The binder, an antibody Fv, covered a largely helical, positively charged patch and its flanking loops on a phage-associated protein of the BcepMu gp16 family from Gammaproteobacteria.

Target sequence: MNKRQIQARLIERGSNFRQFALGAGYEPRTVTQAVSRWAGKKELPRGRLTYKILRDLSVAIGGEVTPGILGNVE

Starting Fv: VH: EVQLVQSGAEVKKPGESLKISCKGSGYTFTNYDIGWVRQMPGKGLEWMGIIYISTSVTRYSPSFQGQVTISADKSITTAYLQWSSLKASDTAMYYCAREPFRDESDGADLWGQGTLVTVSS VL: DIVMTQTPLSSPVTLGQPASISCRSSQSLVNLDGKNLLSWLQQRPGQPPRLLIYEASNRFSGVPDRFSGSGAGTDFTLKISRVEAEDVGVYYCMQNVEIYDTFGGGTKVEIK

Modelled complex:
Amino acid sequence: MNKRQIQARLIERGSNFRQFALGAGYEPRTVTQAVSRWAGKKELPRGRLTYKILRDLSVAIGGEVTPGILGNVE
Amino acid sequence: EVQLVQSGAEVKKPGESLKISCKGSGYTFTNYDIGWVRQMPGKGLEWMGIIYISTSVTRYSPSFQGQVTISADKSITTAYLQWSSLKASDTAMYYCAREPFRDESDGADLWGQGTLVTVSS
Amino acid sequence: DIVMTQTPLSSPVTLGQPASISCRSSQSLVNLDGKNLLSWLQQRPGQPPRLLIYEASNRFSGVPDRFSGSGAGTDFTLKISRVEAEDVGVYYCMQNVEIYDTFGGGTKVEIK
Repeated sequence: MNKRQIQARLIERGSNFRQFALGAGYEPRTVTQAVSRWAGKKELPRGRLTYKILRDLSVAIGGEVTPGILGNVE
Repeated sequence: EVQLVQSGAEVKKPGESLKISCKGSGYTFTNYDIGWVRQMPGKGLEWMGIIYISTSVTRYSPSFQGQVTISADKSITTAYLQWSSLKASDTAMYYCAREPFRDESDGADLWGQGTLVTVSS
Repeated sequence: DIVMTQTPLSSPVTLGQPASISCRSSQSLVNLDGKNLLSWLQQRPGQPPRLLIYEASNRFSGVPDRFSGSGAGTDFTLKISRVEAEDVGVYYCMQNVEIYDTFGGGTKVEIK
């Protein structure tokens, strides 16, 4: 899922990257850096903070930011 | 009080299945994740994998991928480690440990007492 | 994987004297927020591990102040200012920067 698709899903839910970050206890800059680096990638991040951000974001938008981040095959 | 209580010691034969448990109490279970650690007799600590309790997502160390299954039941605040077919090399002490859900600053701040698993013919 | 190397493997210490344990990682343990995600664990004989130090230098609740952690990046140190009989055991460093924890090989502290 690319950054624009993620942003659109957040907007549909009355949110944005900053509101997501603050609500989940992350620094907003760290969230936007993680999304910019990993959105649209087909591999999982190795860094724990990045992994948790993308996992929590995937839950919030109801779709995987990166394939397999929620433990699903495909 | 805040604790992780593991199931009792097990004596098994090769090829048998086993599911051991780790019950958390005295804290909000979904605010933490549960990792599993193996310690072979006289050896150091080996991280096996983790379950992210809030999402039920599991991740395994490459060495343990496909070797064990980690799961949890939130309704009874319990995590599990299971084998479908035990080997003699699975003889070890197994610990569960909790990790903060949204804060990676703490390493495993609470440990279970351990479950000794002995697998022999 | 991040490899954690501890030295020494064994540290026999006279009661009341200091002990120093080194941990070196194969990669930086600094996360995106600039924190050094290195923990120190103590395992007393016959007991589960317990957390001593998190984020390289922060003592966990209830840990005596004779334990101190220092270091950054790839080089970290645990110090016990005056070893007591209850400090006998194996000490492990652990990295928390990746989704897979990895441990050092352990350092046995014992009274000589």

All structures and binding outcomes here were computed, and none was measured. Binder residues carry H: or L: for the heavy or light chain, target residues have no prefix, and numbering is sequential along each chain.

At the start, Arg48 formed salt bridges with H:Glu99 and L:Asp101, while the CDR-L3 backbone paired with that of Arg46 and Arg48. CDR-H2 lay against Tyr51, Arg55 and Leu70, CDR-H3 reached Lys52 and Asp56, and CDR-L1 covered Thr30 and Leu49.

## Variant 1: H:Glu99 and L:Val97

Changing H:Glu99 to Lys and L:Val97 to Ala was predicted to be damaging. The glutamate had paired with Arg48, whereas the valine had bonded to it only through backbone. The variant could not be placed reliably. Charge reversal beside an arginine seemed the likelier cause, though the changes were not separated.

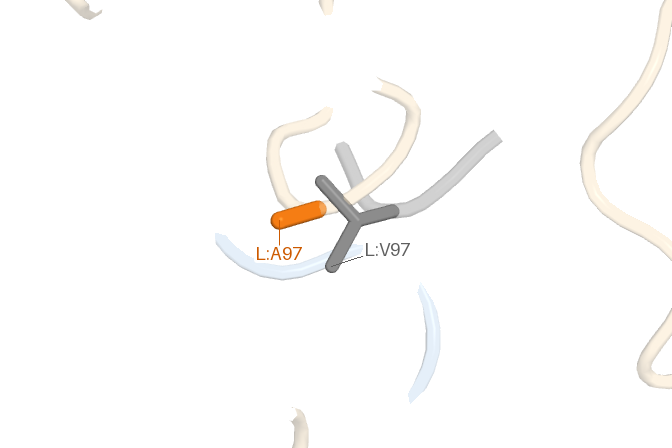
L:Val97 to Ala, with the old side chain gray and the new orange; target residues, blue in close-ups, are too distant to appear here. Each close-up shows one of several predicted models, with close polar atoms joined by dashes; the text goes by what most predictions agree on, which may be fewer bonds.

## Variant 2: L:Leu32

L:Leu32 to Ile left predicted affinity about the same. In CDR-L1, the leucine had rested on Thr30, and isoleucine also reached Gln33, Ala34 and Leu49. The broader contact brought no evident benefit, so the starting design remained the incumbent.

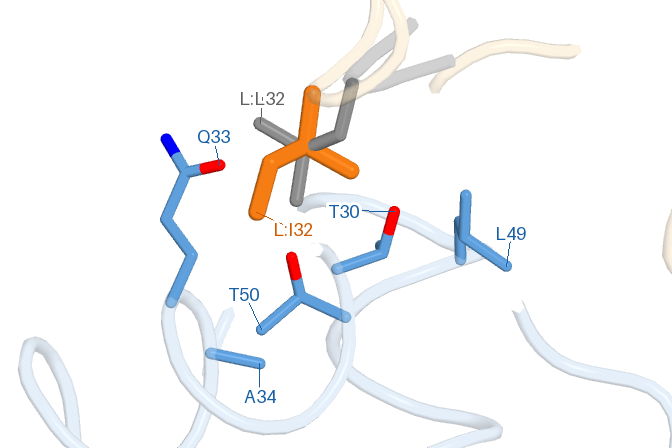
L:Leu32 to Ile beside Thr30, Gln33, Ala34 and Leu49.

## Variant 3: H:Tyr52 and L:Asn31

With H:Tyr52 to Thr and L:Asn31 to Trp, predicted affinity fell sharply. The CDR-H2 tyrosine had packed against Tyr51 and Arg55, while the CDR-L1 asparagine had only grazed Leu49. No dependable binding mode emerged. Either lost aromatic packing or added bulk in CDR-L1 could have been responsible.

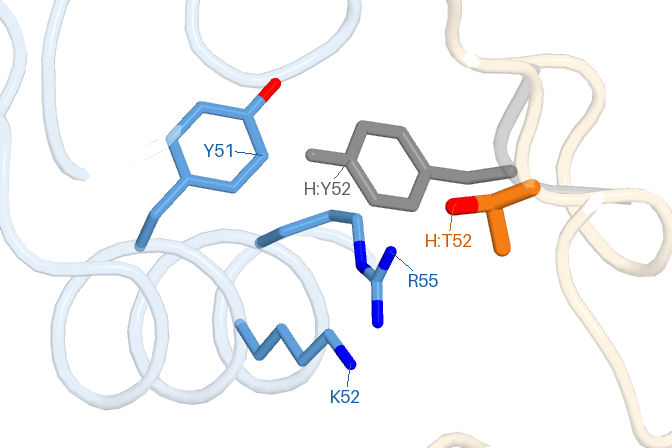
H:Tyr52 to Thr, superposed on the earlier design's pose, with Tyr51, Lys52 and Arg55.

## Variant 4: H:Tyr52 and L:Asp33

H:Tyr52 to Arg together with L:Asp33 to Arg was predicted to be severely damaging. Besides the tyrosine ring, this removed a CDR-L1 aspartate that had hydrogen-bonded to Thr30 and touched Leu49. The variant's position on the target was uncertain, but extra positive charge plausibly suited this basic surface poorly.

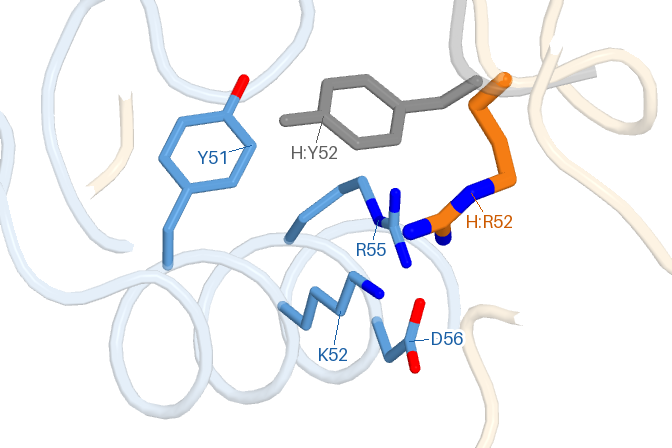
H:Tyr52 to Arg, overlaid on the earlier design's pose, with Tyr51, Lys52, Arg55 and Asp56.

## Variant 5: H:Val57

H:Val57 to Asp was predicted to be tolerated, without displacing the incumbent. Aspartate kept this CDR-H2 position against Leu70, reached Gly71 and hydrogen-bonded to Tyr51. The cost of partly burying a carboxylate may have cancelled the new bond.

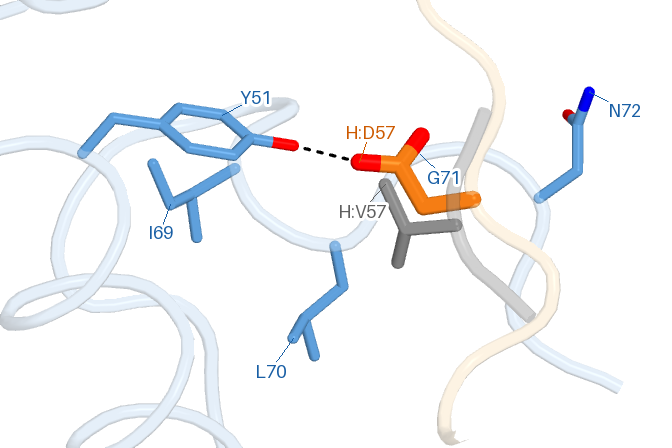
H:Val57 to Asp near Tyr51, Leu70 and Gly71.

## Variant 6: H:Arg59

Predicted affinity held steady on changing H:Arg59 to Trp, which was not kept. This CDR-H2 residue's packing moved from Tyr51 to Leu44. Among other shifts, H:Asp33 gained a salt bridge to Arg55 while H:Arg102 lost its bridge to Asp56, suggesting an even trade.

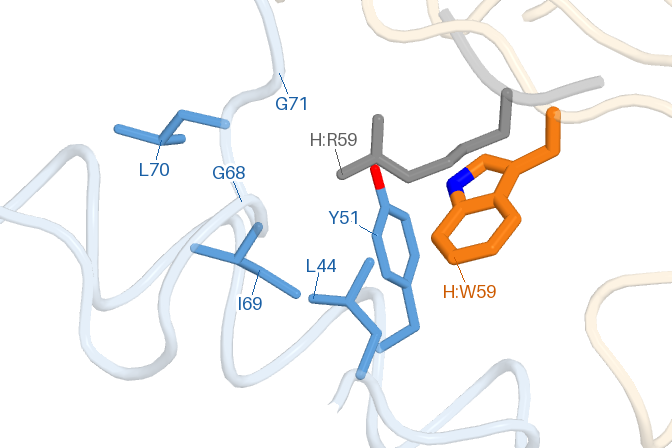
H:Arg59 to Trp with Leu44, Tyr51 and Leu70.

## Variant 7: H:Phe101

H:Phe101 to Ser raised predicted affinity, and this variant became the incumbent. The CDR-H3 phenylalanine had leaned on Arg55. Serine preserved the backbone bond to Lys52 and hydrogen-bonded to Arg55 through both side chain and backbone, while L:Asn96 gained a backbone bond to Arg48. Arg55 apparently preferred a small polar partner here to a ring.

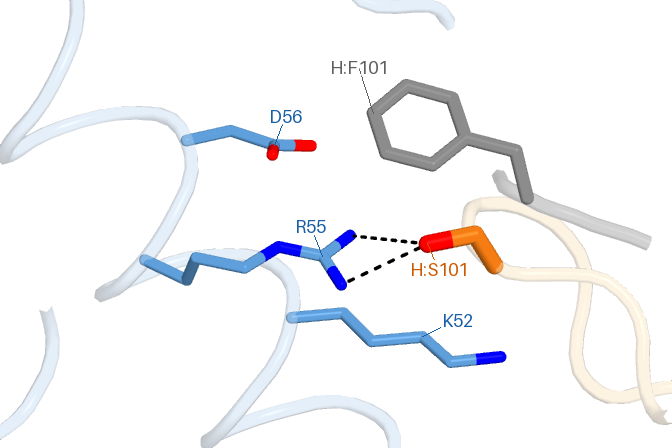
H:Phe101 to Ser beside Lys52, Arg55 and Asp56.

## Variant 8: H:Asp103

H:Asp103 to Gly was predicted to be neutral, and the incumbent stood. The CDR-H3 aspartate had only brushed Lys52, whereas glycine made a backbone hydrogen bond to it. Greater flexibility or the loss of a negative charge may have offset that bond.

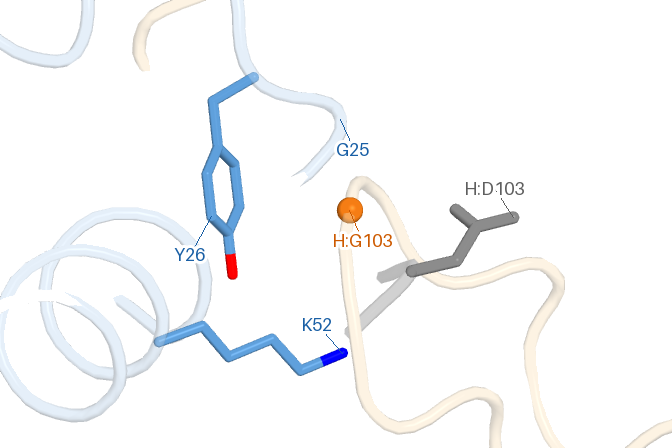
H:Asp103 to Gly near Gly25, Tyr26 and Lys52.

## Variant 9: L:Leu32

Predicted affinity fell on changing L:Leu32 to Thr. Packing against Thr30 gave way to glancing contact with Thr30, Leu49 and Thr50. Since isoleucine had been tolerated, threonine's shorter reach or polarity seemed a likelier problem than its branching.

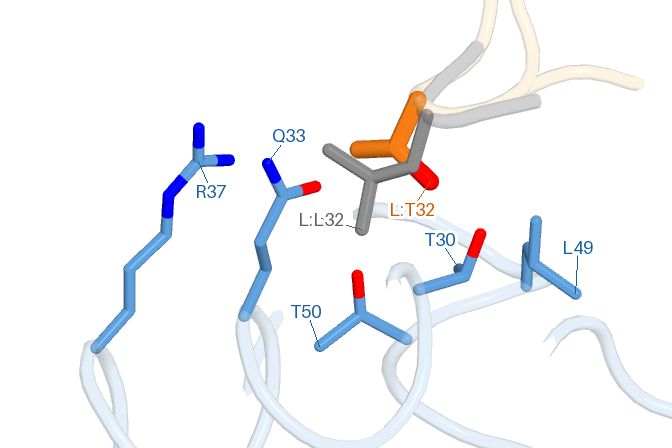
L:Leu32 to Thr with Thr30, Leu49 and Thr50.

## Variant 10: L:Asp33

Alone, L:Asp33 to Arg was predicted to be tolerated, though it was not adopted. Arginine traded the Thr30 hydrogen bond and Leu49 contact for packing against Glu27 and Thr30, and H:Thr55 lost touch with Arg55. Nearby Glu27 may have made the charge acceptable. This pointed to the tyrosine replacement as the main fault in variant 4, although the backgrounds differed.

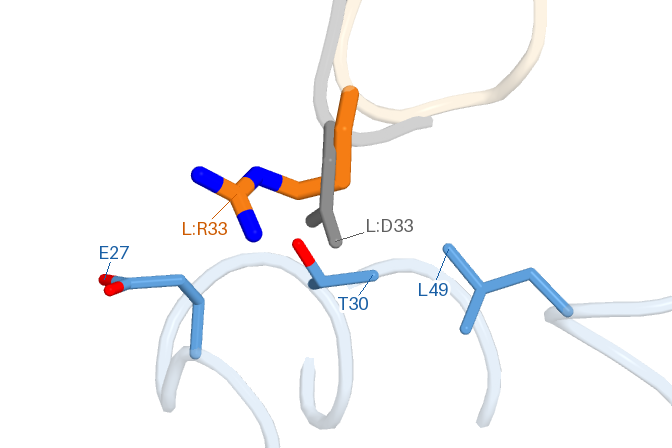
L:Asp33 to Arg beside Glu27, Thr30 and Leu49.

## Variant 11: L:Val97

L:Val97 to Leu made no appreciable difference to predicted affinity and was set aside. The main-chain hydrogen bond from this CDR-L3 position to Arg48 survived, as expected for a contact that did not use the side chain. Elsewhere, L:Glu98 gained packing against Arg46 and L:Asp33 lost it against Leu49.

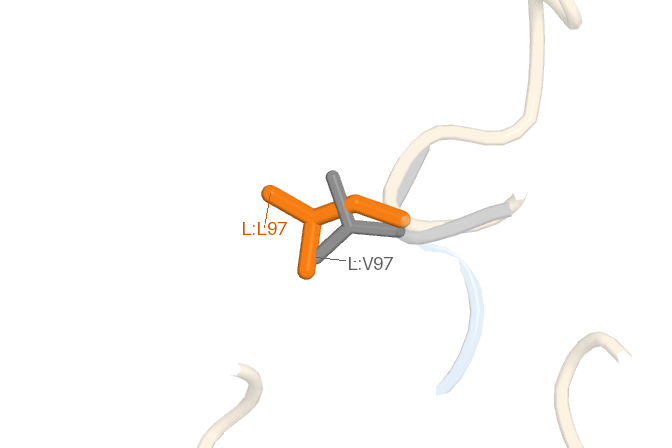
L:Val97 to Leu, with no target residue near enough to draw.

## Variant 12: H:Glu104

Changing H:Glu104 to Gly was predicted to be tolerated, leaving the incumbent in place. A marginal contact with Leu49 became a marginal one with Lys52, and L:Tyr100 lost its hydrogen bond to Arg46. This CDR-H3 acid had no salt bridge and apparently contributed little.

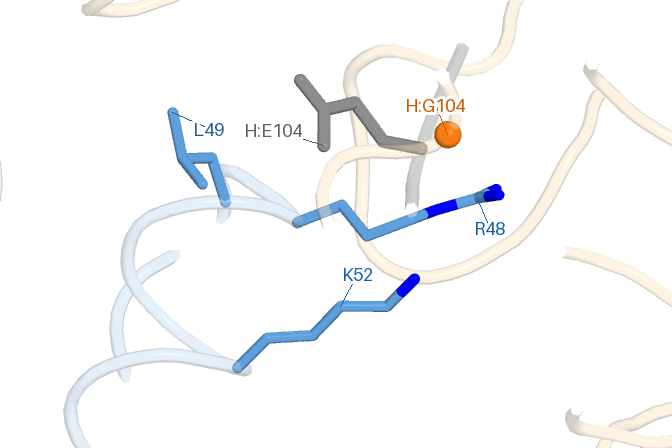
H:Glu104 to Gly near Arg48, Leu49 and Lys52.

## Variant 13: H:Asp103 and L:Leu37

Combining H:Asp103 to Gly with L:Leu37 to Met was predicted to be advantageous, and both were carried forward. Glycine again bonded to Lys52 through its backbone, while neither leucine nor methionine in CDR-L1 touched the target consistently. Because glycine alone had been neutral, methionine appeared to matter, alone or in combination, but the contacts did not explain how.

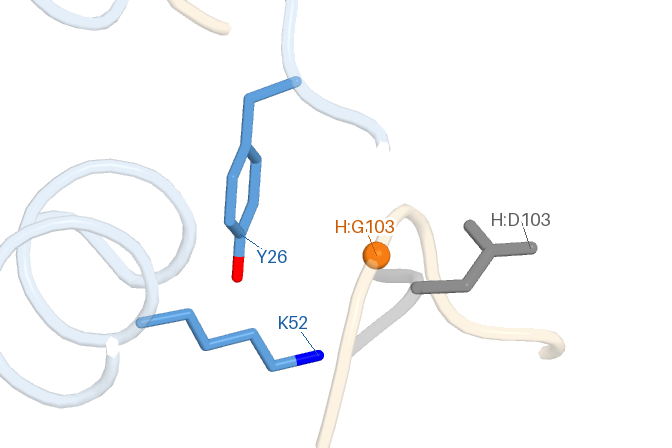
H:Asp103 to Gly with Tyr26 and Lys52.

## Variant 14: L:Tyr100

With L:Tyr100 to Pro, predicted affinity rose, giving a new incumbent. The tyrosine had hydrogen-bonded to Arg46 and packed against it, whereas proline scarcely reached it. Its neighbours took over: L:Glu98 packed against Arg46 and L:Ile99 added a backbone bond to it. H:Arg59 replaced L:Ile99 against Tyr51, and L:Asn96 and L:Glu98 lost backbone bonds to Arg48. Proline may have stiffened CDR-L3 in a shape suited to the Arg46 loop.

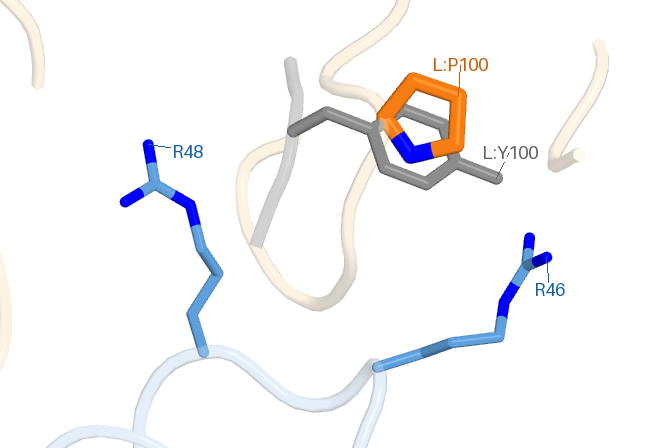
L:Tyr100 to Pro beside Arg46 and Arg48.

## Variant 15: H:Ser105 and L:Leu32

H:Ser105 to Thr with L:Leu32 to Lys was predicted to be advantageous, and both entered the incumbent. In CDR-H3, serine had hardly met Lys52, but threonine hydrogen-bonded to it and packed against Arg48. H:Tyr52 also gained a hydrogen bond to Arg48, and the H:Gly103 backbone one to Tyr26. The new lysine gave up packing on Thr30 for faint contacts like those of variant 9. H:Thr105 was therefore the more plausible contributor, though neither change was isolated.

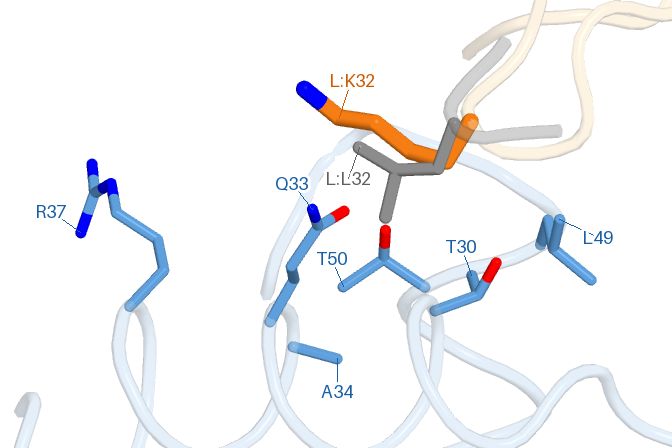
L:Leu32 to Lys near Thr30, Leu49 and Thr50.

## Variant 16: H:Tyr52

H:Tyr52 to Ile lowered predicted affinity. Isoleucine still met Tyr51 but could not hydrogen-bond to Arg48. The salt bridges from H:Asp33 to Arg55 and H:Glu99 to Lys52 also disappeared, and new peripheral packing did not compensate. The tyrosine seemed to help seat the surrounding polar network.

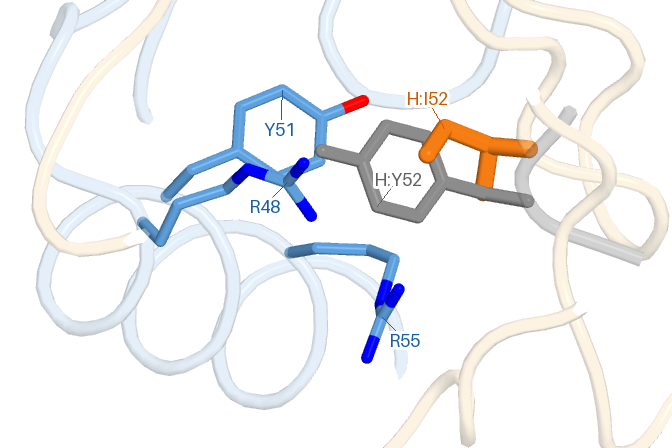
H:Tyr52 to Ile with Arg48, Tyr51 and Arg55.

## Variant 17: H:Asp33 and H:Tyr52

Changing H:Asp33 to Asn and H:Tyr52 to Phe caused a steep fall in predicted affinity. The neutral amide in CDR-H1 lost the Arg55 salt bridge, and phenylalanine kept the Tyr51 packing without the Arg48 bond. CDR-H3 also lost hydrogen bonds to Lys52 and Tyr26. Both changes nearly preserved shape, implicating the charge, the hydroxyl or both.

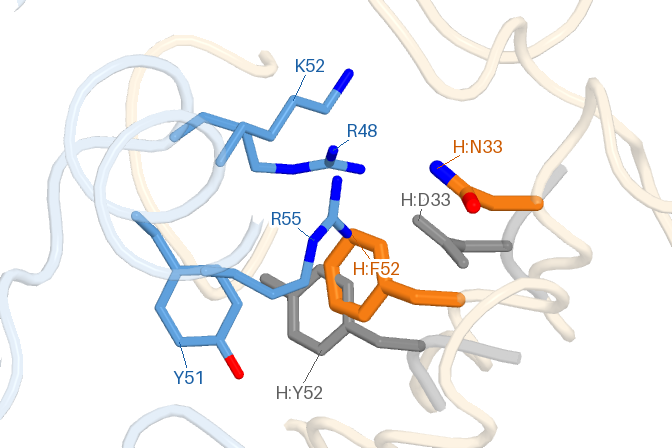
H:Tyr52 to Phe and H:Asp33 to Asn beside Arg48, Tyr51, Lys52 and Arg55.

## Variant 18: H:Val57

H:Val57 to Ile was predicted to be damaging. Isoleucine retained Leu70 and added Gly71, but H:Tyr52 lost its bond to Arg48. Aspartate had reached Gly71 without penalty in an earlier background, so the extra hydrophobic bulk may have nudged CDR-H2 out of position.

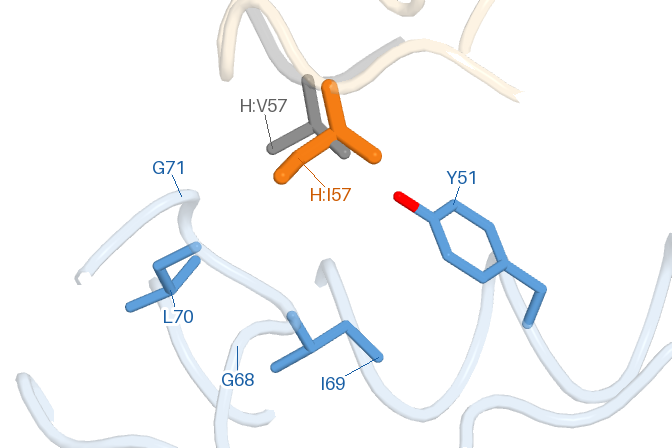
H:Val57 to Ile near Tyr51, Leu70 and Gly71.

## The best design and what the target favored

Variant 15 was the best overall, with predicted affinity far above the start. It carried H:Phe101 to Ser, H:Asp103 to Gly, H:Ser105 to Thr, L:Leu32 to Lys, L:Leu37 to Met and L:Tyr100 to Pro, and its interface was modelled with confidence.

Final Fv: VH: EVQLVQSGAEVKKPGESLKISCKGSGYTFTNYDIGWVRQMPGKGLEWMGIIYISTSVTRYSPSFQGQVTISADKSITTAYLQWSSLKASDTAMYYCAREPSRGETDGADLWGQGTLVTVSS VL: DIVMTQTPLSSPVTLGQPASISCRSSQSLVNKDGKNMLSWLQQRPGQPPRLLIYEASNRFSGVPDRFSGSGAGTDFTLKISRVEAEDVGVYYCMQNVEIPDTFGGGTKVEIK

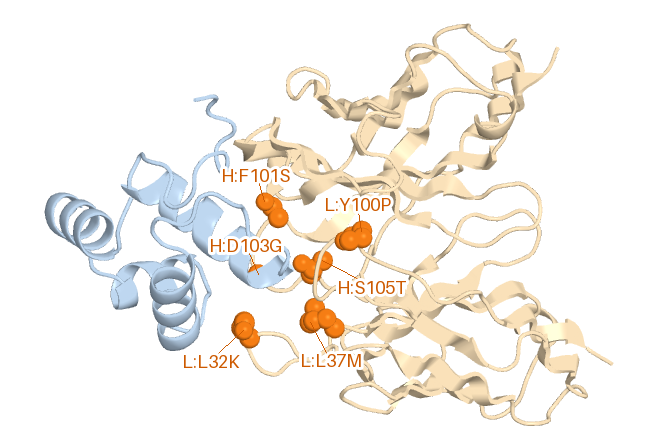
The whole final complex, with the target pale blue, the binder pale orange and side chains differing from the start as orange spheres.

The predictions favored well-placed acids facing the target's basic residues: H:Glu99 and L:Asp101 at Arg48, H:Glu99 also at Lys52, H:Asp33 at Arg55, and L:Glu98 and L:Asp1 at Arg46. Among these sat H:Tyr52, with its ring against Tyr51 and its hydroxyl at Arg48. Every variant that replaced it fared worse.

In CDR-H3, the preferred design used small hydrogen-bonding residues, H:Ser101 at Arg55 and, less certainly, H:Thr105 at Lys52 and H:Gly103 at Tyr26. CDR-L3 worked largely through backbone pairing with Arg46 and Arg48 and did better with L:Pro100. There was latitude at L:Asp33, L:Val97, H:Arg59 and H:Glu104.

The predictions argued against extra hydrophobic bulk at H:Val57 and threonine in place of L:Leu32. On the evidence of paired changes, they also disfavored reversing the charge of H:Glu99 or neutralizing H:Asp33. Added contact at the rim counted for little in the models beside an intact polar network around Arg48, Lys52 and Arg55.